Student: The target is the CRISPR-associated protein Cas2 from Roseobacteraceae: MALFSITYDLVAEKDYDRLTDRLKELDTVKVQLSHWLLSADNSTIEVKDHLAGYIDEDDKLMVIEFSKKPAFTKAFQGTNNWLSRFF

The starting nanobody is: QVQLQESGGGLVQAGDSLRLSCTTSGSISSIKAVGWFRQAPGEEREFGASIFSDGFKIYADSVKGRFTISRDNAKNTVYLQMNSLKAEDTAVYYCAASNTNKVRAVESYNYWGQGTQVTVSS

Predicted complex (target, then binder):
Amino acid sequence: MALFSITYDLVAEKDYDRLTDRLKELDTVKVQLSHWLLSADNSTIEVKDHLAGYIDEDDKLMVIEFSKKPAFTKAFQGTNNWLSRFF
Amino acid sequence: QVQLQESGGGLVQAGDSLRLSCTTSGSISSIKAVGWFRQAPGEEREFGASIFSDGFKIYADSVKGRFTISRDNAKNTVYLQMNSLKAEDTAVYYCAASNTNKVRAVESYNYWGQGTQVTVSS
């Protein structure tokens, strides 16, 4: 089981629903406008490859694995509750 | 048009490991995920794990860290490696295939195997 920070820049409005709908189906929390956290039993490359199927070629996606509790000033509602399951 | 055949079930002791196999055949090009469900007597089918065609894996909370799903594409076979088995893992295990990306719900799976019994004695 691993934790991932997922950030993206999407160019076309029509393709953001595909990615965000997929993220909602996984064990995730949205923490900022284009930043989600994910819990999955996959490698960083597997997570990136899976999510890349939900964006276009000119969109940007970054996946970073983390193991220490992130620090933040503000995040969307639910972030602390989600993080408490792992820290 | 898609056939699934489970194998590898049996009787084991708590703490043991067991590997289930699911071979798929037929018109498999439309299949987006293969998963394992389980059903204990008197209970509903419960999601265990699924693997997508791209290799991405999803696990139920009850099996995370103990079960590992994997695939051999050359053999059209999906495996469920079950470690540290507990009495509550006793169930009929079903392999299922889905042509959708929604893989936790029984209703999302179009094709099912006949099941294989796993019994874990204490």

How does it sit?

Tutor: All structures and binding effects here are computed, not measured. Numbering runs sequentially along each chain. The binder's CDR2 lies across target L26, H50, D41 and N42, while CDR3 meets target R22, E25 and Y54. Framework K64 forms a salt bridge with target D27.

Student: Binder F52 rests on target R22 and H50, and Y59 on target D41. Where does F52I+Y59W land relative to the start?

Tutor: Below it, in the prediction. No reliable pose emerges, so contacts cannot explain why.

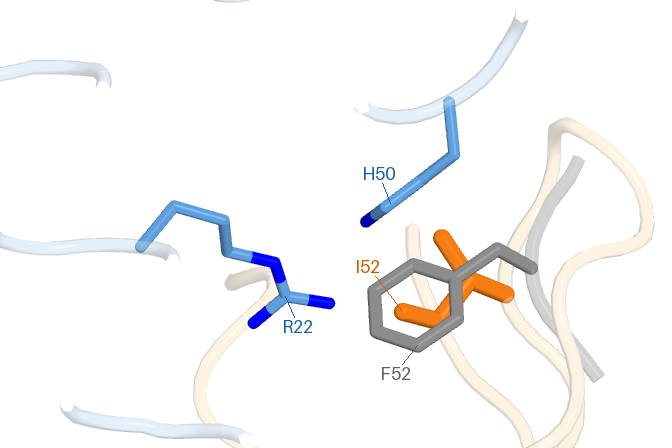
F52I near target R22 and H50, with the old side chain gray, the new one orange and target residues blue. In every panel, a dashed line is a polar contact in that particular model; a bond that most other predictions lack is treated as absent in the text.

Student: I58 touches target L26, and K102 target E25. Can I order I58P+K102N without losing binding?

Tutor: No, predicted binding drops sharply, and the pose is uncertain. Proline may distort the backbone, or losing lysine's charge near target E25 may matter.

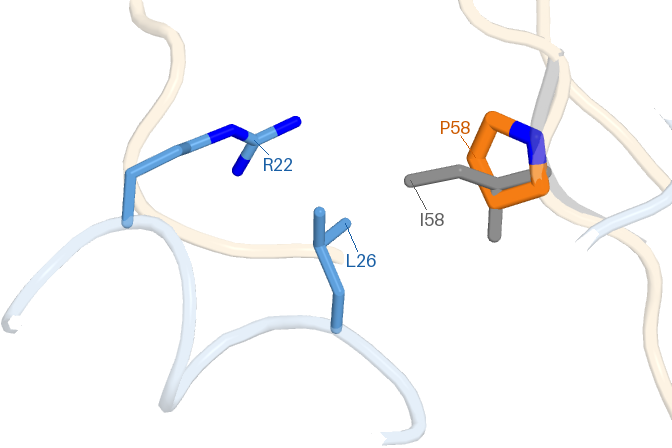
I58P laid onto the earlier pose, near target R22 and L26.

Student: D54 hydrogen-bonds to target H50, and F56 nestles among target L26, N42, V47 and H50. Rate D54G+F56R: helps, hurts, or neutral?

Tutor: It is predicted to hurt badly, with no dependable pose. Arginine may put a charge into a largely hydrophobic patch, while glycine cannot make the side-chain hydrogen bond.

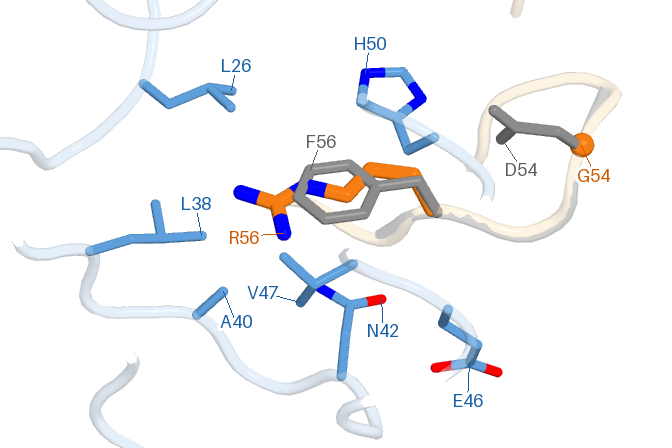
D54G+F56R laid onto the earlier pose, near target L26, V47 and H50.

Student: Does F56Y+Y59D, changing the rings on that patch and on target D41, improve affinity?

Tutor: No, modelled affinity drops. Y56 keeps the same neighbours, but D59 probably repels target D41. K57 also trades its salt bridge to target E46 for a hydrogen bond to target D41's backbone.

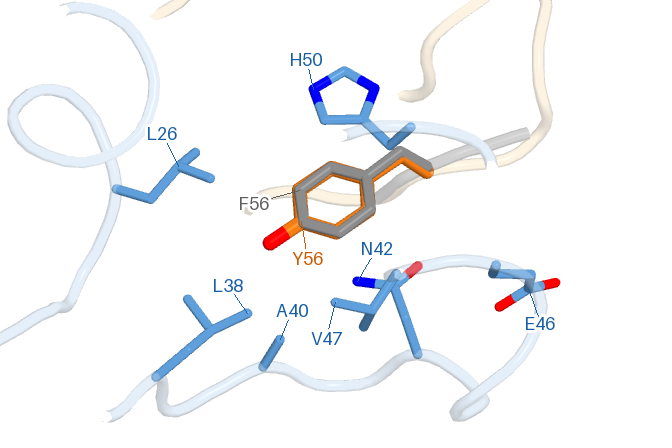
F56Y among target L26, N42, V47 and H50.

Student: K57 pairs with target E46, and its backbone bonds to target N42. Where does F52I+K57T land, which also removes the ring on target R22 and H50?

Tutor: Far below the start, as computed. The pose is unresolved, though losing a positive charge beside acidic residues plausibly contributes.

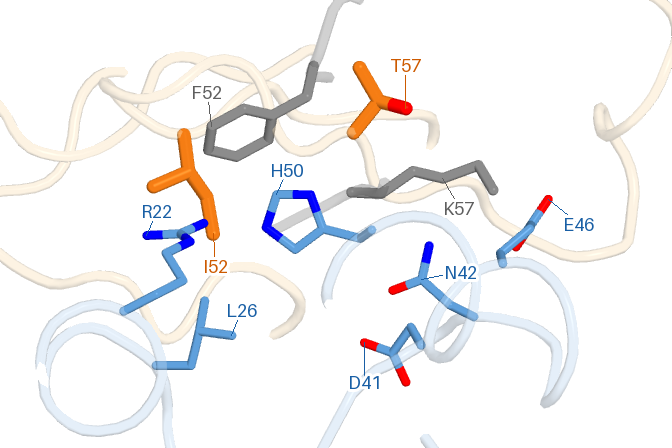
F52I+K57T near target R22, N42, E46 and H50.

Student: D54 and F56 both contact target H50. Is D54W+F56L safe to order?

Tutor: No, binding is expected to fall steeply, with no clear pose. Tryptophan may be too bulky at 54.

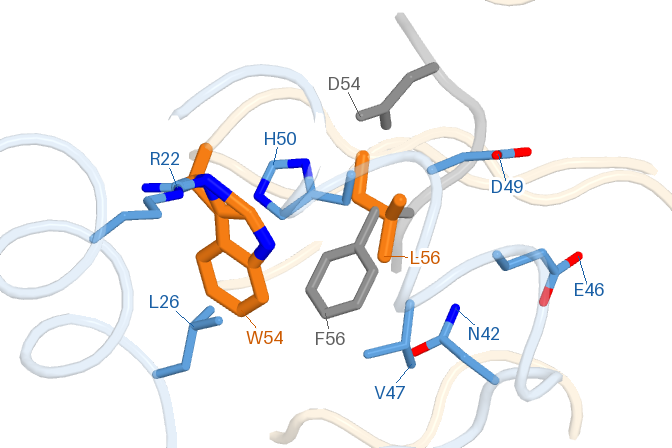
D54W+F56L near target L26, D49 and H50.

Student: N101 hydrogen-bonds to target Y54 and, through its backbone, to target R22, which F52 also touches. How does F52L+N101L rate?

Tutor: It hurts predicted binding. L52 only grazes target R22 and H50, L101 loses the bond to target Y54, and K57 loses its salt bridge. Any of these could contribute.

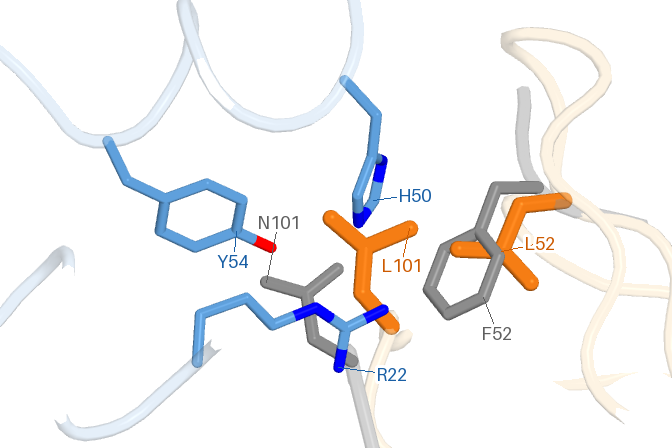
F52L+N101L near target R22, H50 and Y54.

Student: F56 and I58 both lean on target L26. Does F56L+I58V raise affinity?

Tutor: No, computed affinity is about steady, so the start stays. L56 keeps the ring's partners, suggesting aromaticity is dispensable. V58 just brushes target E25 and L26, K57 switches to target D41, and G55's backbone bonds to target N42.

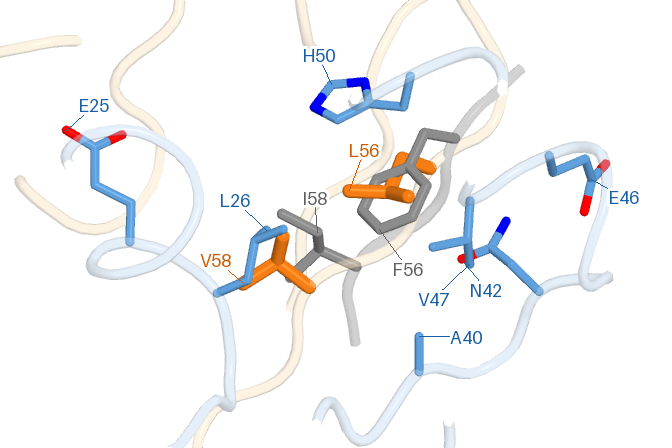
F56L+I58V near target E25, L26, V47 and H50.

Student: N101 bonds to target R22 and Y54, while R104 hardly reaches target E25. Where does N101E+R104F land?

Tutor: Above the start in the prediction, making it the best design so far. E101 keeps both bonds, F104 lies against target E25, and K57 gains contact with target N42. Glutamate may suit the positive target R22, and the ring may add packing, but their effects cannot be separated.

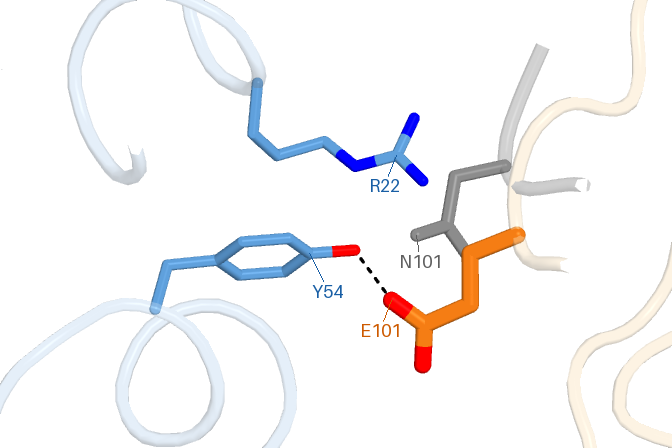
N101E beside target R22 and Y54.

Student: On that new background, D54 bonds to target H50 and F56 covers the hydrophobic patch. Can I order D54S+F56M without losing binding?

Tutor: Yes, binding is predicted to improve, and both mutations carry forward. S54 keeps the bond, while M56 touches target L26, V47, H50 and now L38, perhaps because it is flexible. K57's salt bridge moves from target E46 to D41, and G55's backbone bonds to target N42.

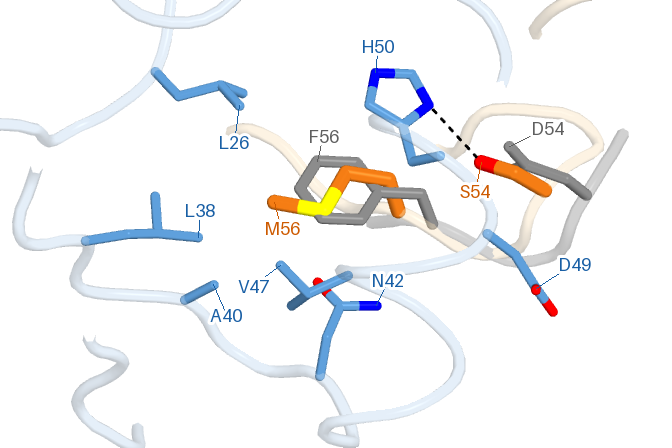
D54S+F56M near target L26, L38, V47 and H50.

Student: With M56 in that patch and K57 paired with target D41, does M56T+K57M help, hurt, or do neither?

Tutor: It hurts greatly in the model, leaving no trustworthy pose. Threonine probably underfills the patch, and methionine cannot form the salt bridge.

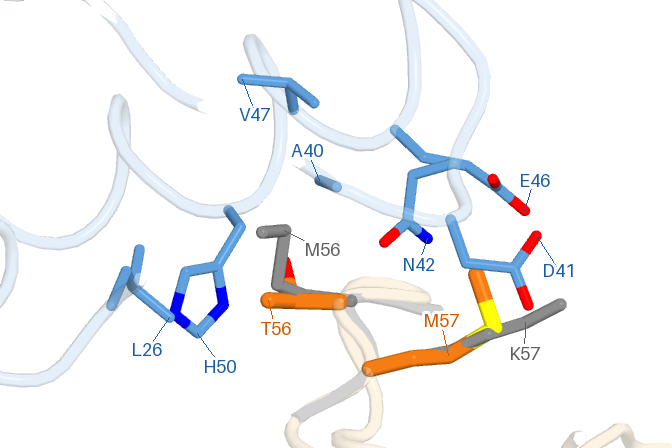
M56T+K57M laid onto the earlier pose, near target L26, D41 and H50.

Student: F52 still rests on target R22 and H50, and S54 bonds to the latter. Does F52L+S54D improve affinity?

Tutor: Yes, predicted affinity improves, making this the best design so far. D54 keeps the bond, K102 gains a salt bridge with target E25, and Y59 settles against target D41. Yet L52 makes scant contact and M56 leaves target L38 and V47, so contacts explain the gain only partly.

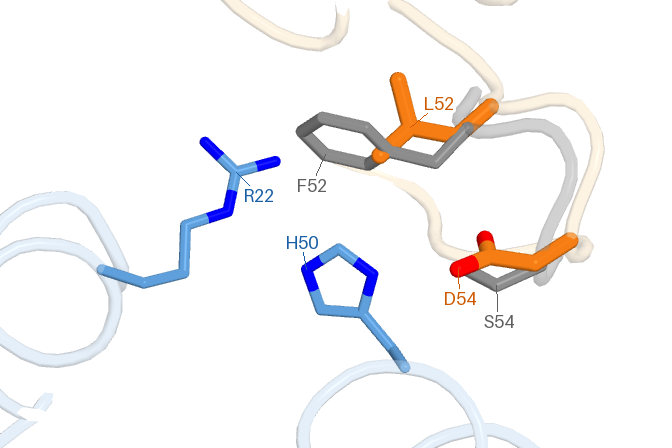
F52L+S54D beside target R22 and H50.

Student: L52 skims target R22 and H50, and Y59 hydrogen-bonds to target D41. Where does L52F+Y59K land relative to the best design so far?

Tutor: Far below it, as modelled. F52 regains its packing, but K59 abandons target D41 and scarcely reaches target M1, while K102 loses its salt bridge. Opposite charge alone seems no substitute for tyrosine's fit, though either mutation may contribute.

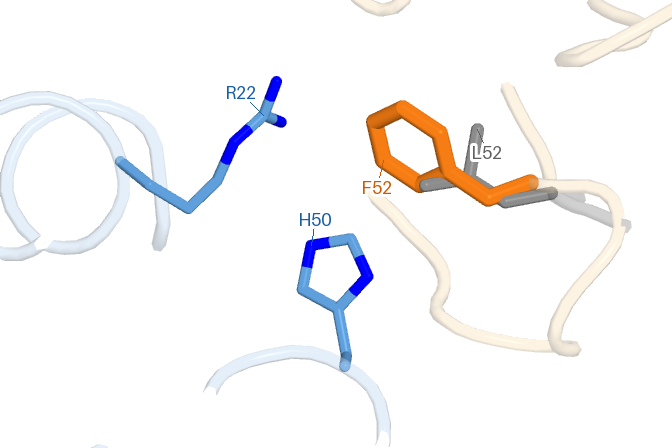
L52F beside target R22 and H50.

Student: M56 touches target L26 and H50, while S98 has no lasting target contact. Can I safely order M56F+S98G?

Tutor: No, binding is expected to drop. F56 adds contact with target N42 and V47, but G55's backbone bond and K57's salt bridge disappear. The ring may shift CDR2, or glycine may loosen CDR3.

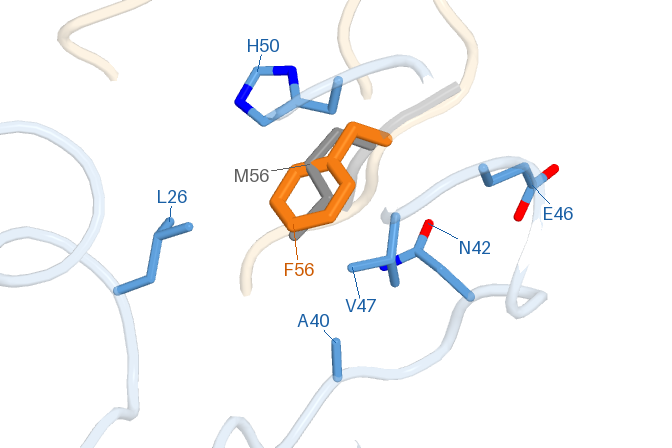
M56F among target L26, N42, V47 and H50.

Student: G55's backbone bonds to target N42, and L52 lightly touches target R22 and H50. How would you rate L52P+G55R?

Tutor: It hurts predicted binding severely, and the mutant has no convincing pose. Either mutation could disturb the shape of CDR2.

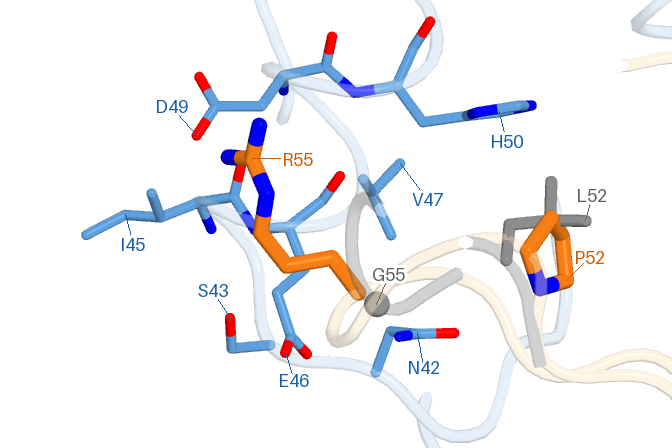
L52P+G55R laid onto the earlier pose, near target N42, E46 and H50.

Student: Does G55P+I58M, changing residues that meet target N42 and L26 respectively, improve affinity?

Tutor: No, computed affinity drops. Both contacts survive and P55 adds one with target E46, although K64 leaves target M1. The contacts offer little explanation; proline may strain the turn.

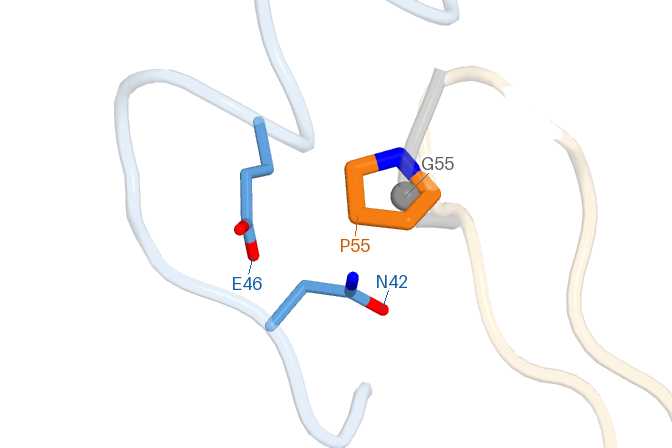
G55P beside target N42 and E46.

Student: Which design is best overall?

Tutor: The one carrying F52L+F56M+N101E+R104F, predicted to bind far better than the start, with a confidently modelled interface: QVQLQESGGGLVQAGDSLRLSCTTSGSISSIKAVGWFRQAPGEEREFGASILSDGMKIYADSVKGRFTISRDNAKNTVYLQMNSLKAEDTAVYYCAASNTEKVFAVESYNYWGQGTQVTVSS

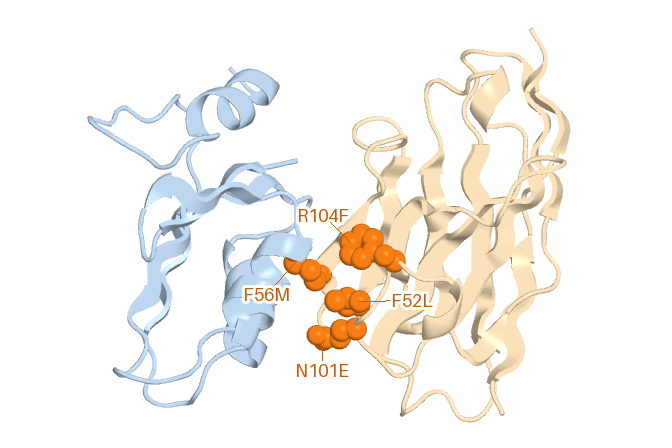
The final complex, with the target pale blue, the binder pale orange and side chains that differ from the start as orange spheres.

Student: What does this target want from a binder?

Tutor: Mutations came in pairs, so single-position preferences are inferences. In CDR2, the predictions favor a hydrophobic residue at 56, methionine in the best design, against target L26 and H50, with I58 alongside. They favor a small hydrogen-bonding residue at 54 for target H50, glycine at 55 by target N42, and K57 and Y59 at target D41. Leucine at 52 works in some combinations.

In CDR3, they favor a hydrogen-bonding residue such as E101 by target R22 and Y54, with K102 and F104 at target E25. They disfavor combinations that put proline in CDR2, a charged or small polar residue at 56 or great bulk at 54, or that replace K57 or Y59.